Mutating a minibinder against UPF0225 protein PS2015_2997

The binder covered a broad face of UPF0225 protein PS2015_2997, from Gammaproteobacteria, where aromatic side chains from a helix, several strands and nearby loops lay among polar and charged groups. All structures and binding effects here were model predictions, and experiments might show otherwise.

Target sequence: MDKDKCYPQTCPCDSGKRYAACCGPLHTGKHHARTAKQLMRSRYSAFAIGGLGDYLLQTWHPDTRPAVSAQDMGASDTDWVKLEVLDSSQSGDSAMVEFKAYWCDDDGQVQVHHERSRFIRVGGRWYYVDAVSTFGA

Starting binder, 66 residues: NLFELFKKAFLYMIKNFAKNEKQKEKYLKKYLEFLKKGATKLKDVFADLSPDDMVIFKQAVKKVLQ

Predicted complex (target, then binder):
């Protein structure tokens, strides 16, 4: 039995698909995200799985990417439990994705993060740029 | 106390993880929002941070604690 298996069978992005048929090929580099929505789902999965800091940095636009190592970026100390994509829009090489990401805190309570994120396409590849709105409370 | 730890973590982010003045301004804005709220629990800080910034903040906390 392969003891090094680290990947979930069901994709964490809540698409309802198996990981190997959803975000897995994007994480391995076999495919590239075709839309900002697909990229956002794959980055959420990377946060949920952990150890995918290279993927997170490679898909983060160089102009907004912080000075953080792939090892540090891949640290998975947040227990992400659900993703809900509310809206996505695209105008040319610019896109927005609005989503709710749910995480379980140290007290066992589910918290929600509600955000609108900006994405741009450069050289045929989509990149995360930044969060343009967060919806507190 | 946790409030002072979180203050140091935000300042660490600004000093060490921002690559340019624009990023420093972004992190400073989040720091000022944190100060205004007076958050003493991690979940309250995280409510205002993107998933990306949550990871970065948590790394800053670890750096401050070593």
């Amino acid at each position: 039995m392969d003891k090094d298996k680290c990947y979930p069978q069901t994709c964490p992005c809540d698409s309802g698909k198996r990981y190997a048929a959803c975000c897995g090929p994007l994480h391995t580099g076999k495919h590239h995200a075709r839309t900002a929505k697909q990229l956002m789902r794959s980055r959420y999965s990377a946060f949920a799985i952990g150890g995918l800091g290279d993927y997170l940095l490679q898909t983060w636009h160089p102009d907004t990417r912080p000075a953080v190592s792939a090892q540090d970026m891949g640290a998975s100390d947040t227990d992400w439990v659900k993703l809900e994509v509310l809206d996505s829009s695209q105008s040319g090489d610019s896109a927005m994705v609005e989503f709710k990401a749910y995480w379980c805190d140290d007290d066992g309570q589910v918290q929600v993060h509600h955000e609108r994120s900006r994405f741009i396409r450069v050289g045929g590849r989509w990149y995360y740029v930044d969060a343009v709105s967060t919806f507190g409370a | 106390n946790l409030f002072e730890l979180f203050k140091k973590a935000f300042l660490y982010m600004i000093k060490n993880f921002a690559k340019n003045e624009k990023q420093k301004e972004k992190y400073l804005k989040k720091y000022l929002e944190f100060l205004k709220k007076g958050a003493t629990k991690l979940k309250d800080v995280f409510a205002d941070l993107s998933p990306d910034d949550m990871v970065i903040f948590k790394q800053a906390v670890k750096k401050v604690l070593q």

Each variant was built on the running best and compared with it. Residues belong to the binder unless marked as the target's.

1. The first variant combined Y to F at position 27, K to R at 43, L to H at 49 and S to A at 50. Originally, Y27 grazed target P66, K43 lay against target W103 and Q111, the L49 backbone hydrogen-bonded to target H113, and S50 brushed target H113, E115, Y128 and A131. It ranked far lower. No reliable binding arrangement emerged to show why.

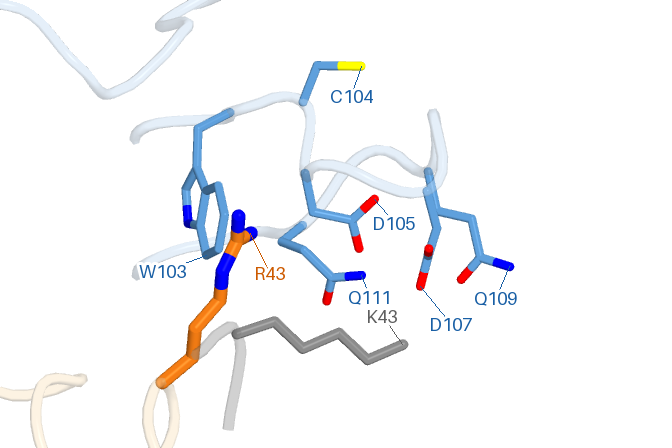
K to R at position 43, overlaid on the earlier pose, with the old side chain gray, the new one orange and target residues, including W103 and Q111, blue. Dashes in these pictures mark polar contacts in a single prediction; some don't hold up in repeat predictions, and the text doesn't count them.

2. Next came K to S at position 19, D to E at 48, S to F at 50 and K to Y at 58. K19 had hydrogen-bonded to the target backbone at P62 and R65, and K58 at D77, while D48 and S50 made only glancing contact. The combination was computed to be strongly unfavorable, and its placement was uncertain.

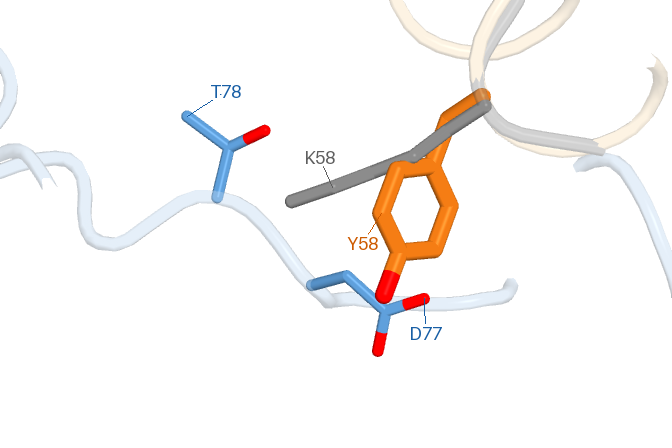
K to Y at position 58, overlaid on the earlier pose near target D77 and T78.

3. K to H at position 26, which removed a salt bridge to target D130, accompanied D to P at 48, S to W at 50 and K to M at 58. This came out behind in the prediction, without a dependable pose. Proline may have strained helix 3, or tryptophan crowded the following loop.

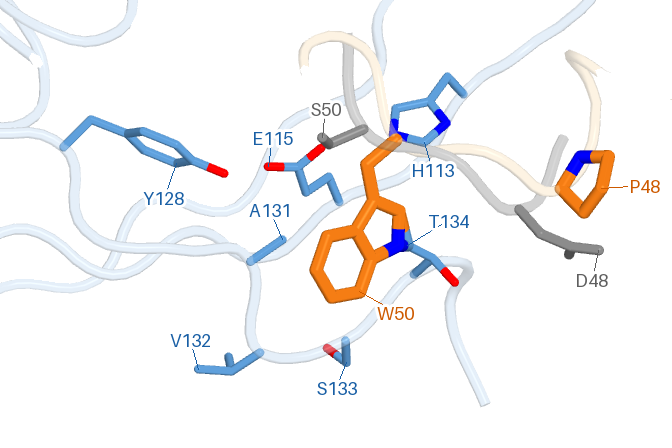
S to W at position 50 and D to P at 48, near target H113, Y128 and T134.

4. This variant carried K to R at position 43, S to I at 50, D to S at 52 and V to F at 55. In helix 4, D52 had paired with target R43, and V55 had rested on target F47 and M73. The set was predicted to be severely damaging, and the modelled complex was too uncertain to single out a cause.

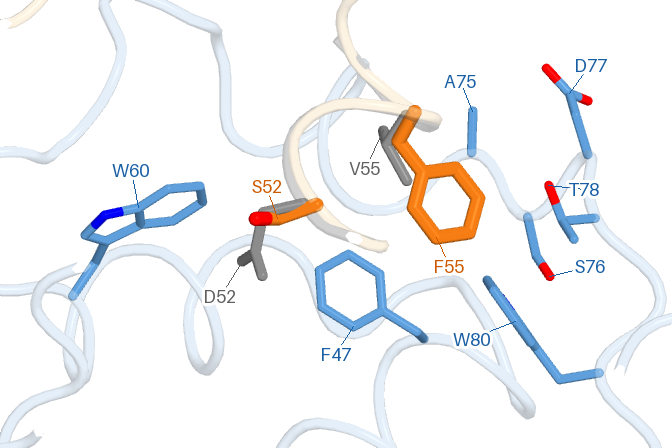
V to F at position 55 and D to S at 52, beside target F47, W60 and W80.

5. K to F at position 58 and Q to E at 59 altered helix 4 residues touching target D77 and D72, respectively. The pair ranked much lower. Its contacts could not be trusted, but losing a positive charge and adding a negative one plausibly suited this acidic patch poorly.

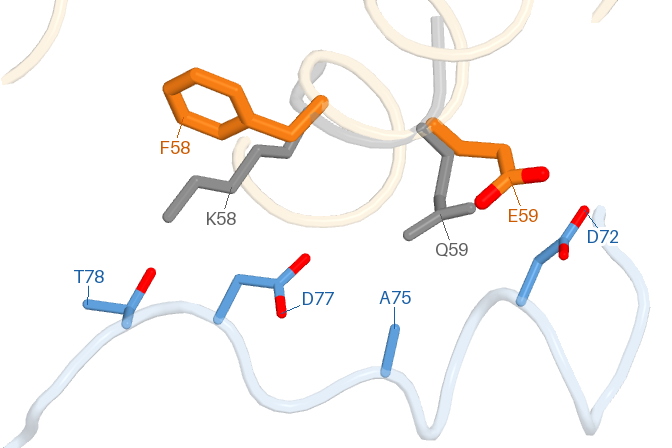
K to F at position 58 and Q to E at 59, overlaid on the earlier pose near target D72 and D77.

6. A to K at position 47 was paired with M to Q at 54. A47 had lacked steady contact, whereas M54 leaned on target W80. This came out ahead in the prediction and became the running best. K47 reached target W103 and made a backbone hydrogen bond to target H113; Q54 stayed against target W80 and hydrogen-bonded to target T78. Either mutation could have helped by adding polar contacts beside the tryptophans.

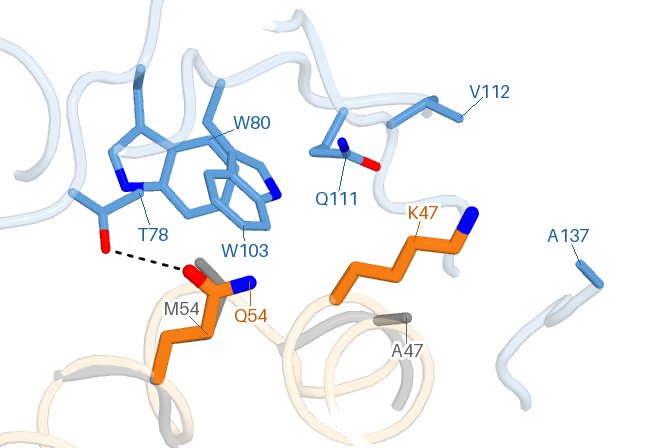
M to Q at position 54 and A to K at 47, with target T78, W80 and W103.

7. D to Y at position 52 replaced the aspartate that paired with target R43 amid target F47, W60 and Y128. The mutation was computed to be highly unfavorable. No convincing pose remained, perhaps because the ring was too large for that space.

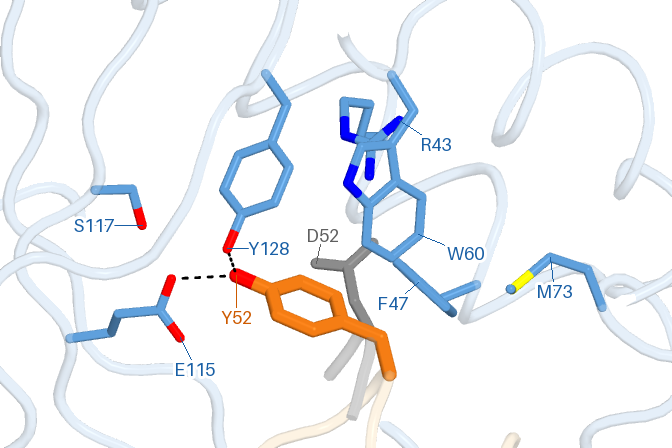
D to Y at position 52, among target R43, F47, W60 and Y128.

8. P to M at position 51 changed the start of helix 4, where proline touched target F47 and W80. It ranked far higher and was carried forward. Methionine kept both contacts, added target Y44, F99 and H113, and hydrogen-bonded through its backbone to target E115. The long, flexible side chain probably filled the aromatic pocket better, and replacing proline also supplied a backbone NH.

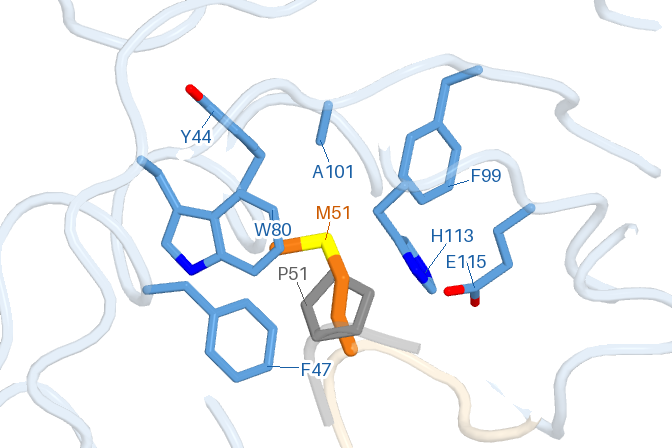
P to M at position 51, among target Y44, F47, W80, F99 and H113.

9. D to M at position 52 removed a charge that paired with target R43 but also sat near the like-charged target E115. The variant came out behind in the prediction. Methionine still touched target F47, W60 and Y128, so the lost salt bridge, the extra bulk or both may have been responsible.

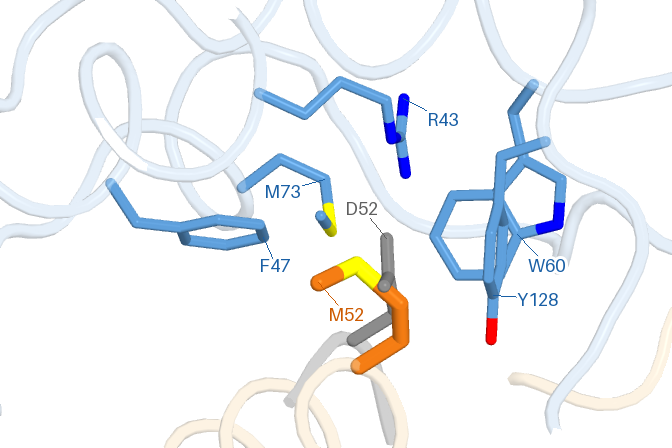
D to M at position 52, with target R43, F47, W60 and Y128.

10. L to N at position 49 changed a loop residue that now only skimmed target H113 and T134. It was computed to be unfavorable. Asparagine made the same faint contacts, but K47 lost a backbone hydrogen bond to target T134, suggesting that leucine helped shape the loop.

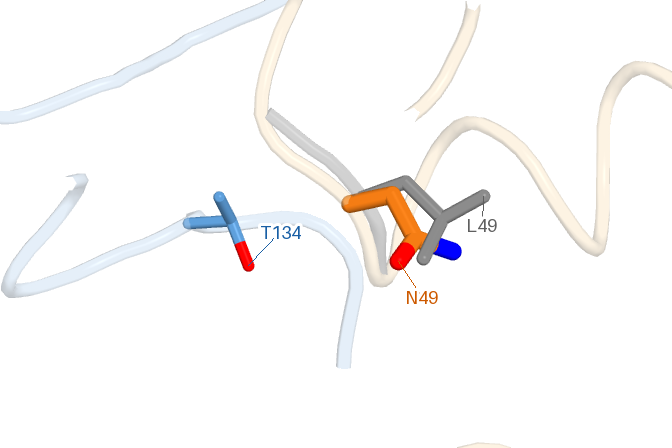
L to N at position 49, near target T134.

11. F to Y at position 3 and A to P at 39, both without steady target contacts, joined M to E at 51 in the aromatic pocket and D to S at 52 beside target R43. The variant ranked far lower. S52 hydrogen-bonded to that arginine, but E51 no longer packed against target Y44, F99 or H113. Burying a charge among aromatic rings was a likely cost, though not tested alone.

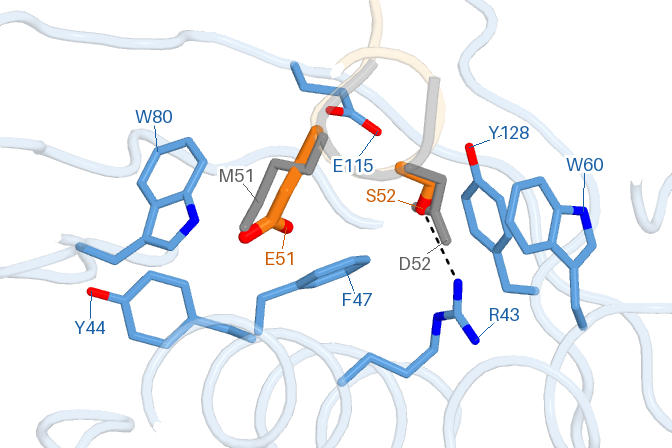
M to E at position 51 and D to S at 52, with target R43, F47 and W80.

12. Here the mutations were F to L at position 17, L to I at 49, Q to E at 54 and K to Q at 58. F17 had touched target V68, L49 had grazed target H113, Q54 had hydrogen-bonded to that histidine, and K58 had paired with target D77. Together they were predicted to be damaging. L17 lost target V68, E54 lay against target W80, and Q58 traded its salt bridge for hydrogen bonds, any of which might have mattered.

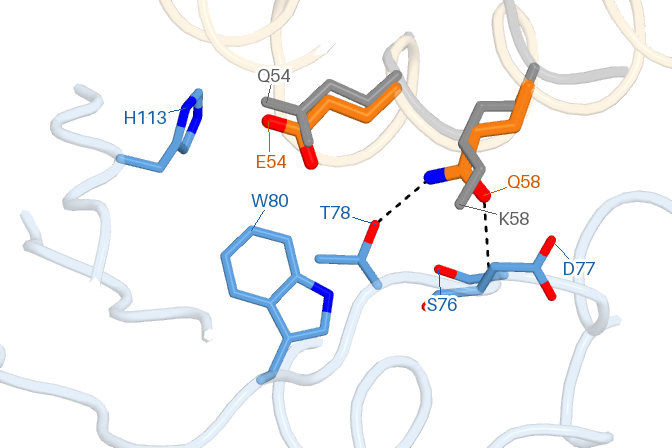
K to Q at position 58 and Q to E at 54, near target D77, T78, W80 and H113.

13. I to V at position 56 shortened a side chain resting on target P66 and V68. It was predicted to be tolerated, ranking about level, and the running best stood. Valine retained only target V68, so the proline contact seemed dispensable.

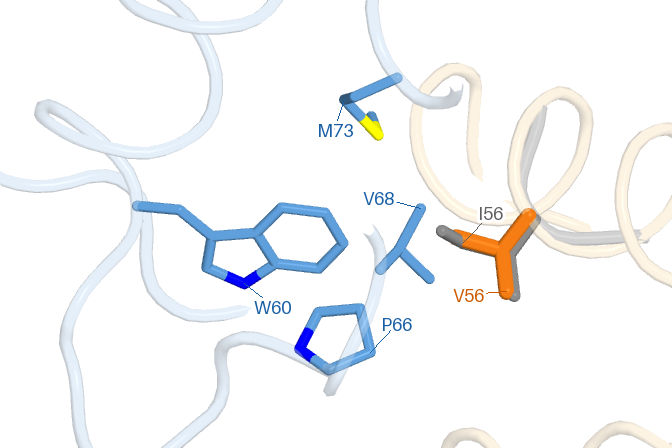
I to V at position 56, with target P66 and V68.

14. K to V at position 19, L to H at 49, V to W at 55 and K to S at 58 came together. K19 had bonded to the target backbone, L49 had made little contact, V55 had touched target F47, M73 and S76, and K58 had paired with target D77. The variant fell far behind in the prediction. W55 touched more of the target, but both lysines' polar interactions vanished and M51 lost its packing against target H113, possibly outweighing that gain.

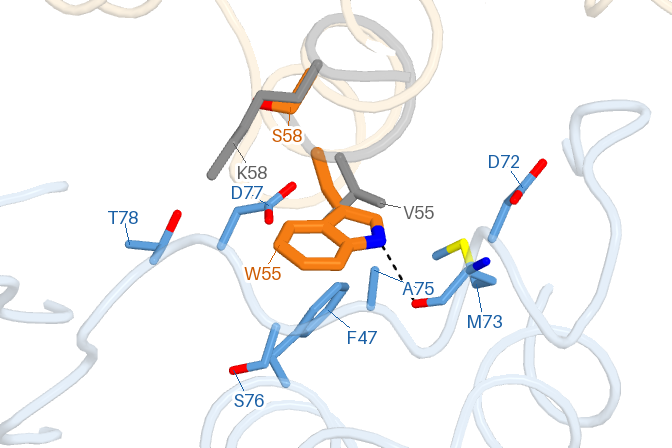
V to W at position 55 and K to S at 58, near target F47, M73 and D77.

15. This variant combined Q to V at position 23, D to L at 48, D to A at 52 and I to V at 56. Q23 had hydrogen-bonded to the target backbone at T64 and R65, D48 had grazed target T134 and G136, D52 had sat by target R43 and E115, and I56 on target P66 and V68. The set was predicted to be advantageous and became the running best. V23 settled against target T64 and P66, A52 against target F47 and W60, and V56 against target V68. L48 remained peripheral, while K22 gained a salt bridge to target D63. Alanine may have relieved repulsion from target E115 without adding bulk, but the credit could not be assigned.

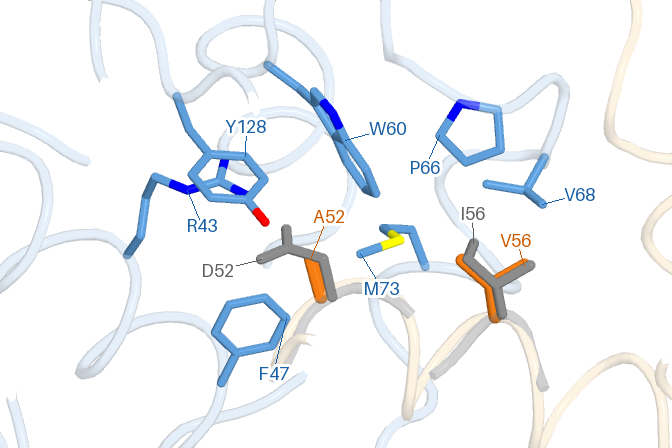
D to A at position 52 and I to V at 56, with target R43, F47, W60 and V68.

16. K to F at position 26 replaced a helix 2 lysine now hydrogen-bonded to the target backbone at T64. The ranking hardly moved, and the mutation was not kept. Phenylalanine lay against target D130 while V23 and Y27 lost target P66, apparently an even exchange.

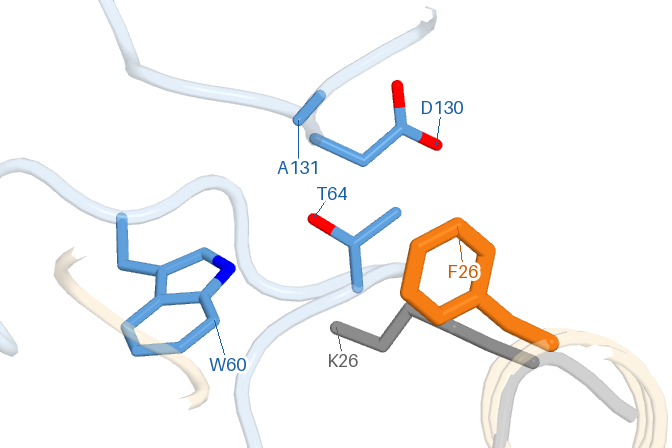
K to F at position 26, near target T64 and D130.

Variant 15 was the best overall and ranked far higher than the start, carrying V23, K47, L48, M51, A52, Q54 and V56.

Final sequence: NLFELFKKAFLYMIKNFAKNEKVKEKYLKKYLEFLKKGATKLKDVFKLLSMADQVVFKQAVKKVLQ

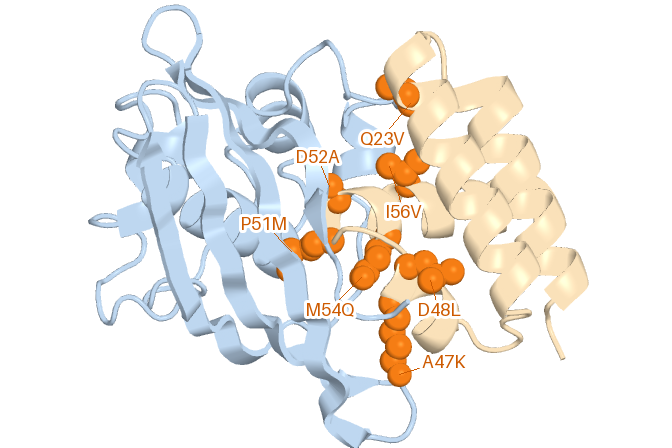
The final complex, with the target pale blue, the binder pale orange and side chains that differ from the start as orange spheres.

The predictions favored an interface centered on helix 4, most clearly a flexible hydrophobic side chain at position 51 among target Y44, F47, W80 and F99. Position 52 accommodated aspartate or, alongside other mutations, alanine; 56 took isoleucine or valine; and 49 preferred leucine to asparagine. The best design also kept V55 against target F47, K58 paired with target D77, F17 on target V68, and K43 and F46 on target W103, although none was tested alone. The predictions argued against bulk at 52 and, more tentatively because those mutations came in groups, against a charge at 51, large rings at 55, or replacing S50 or K58.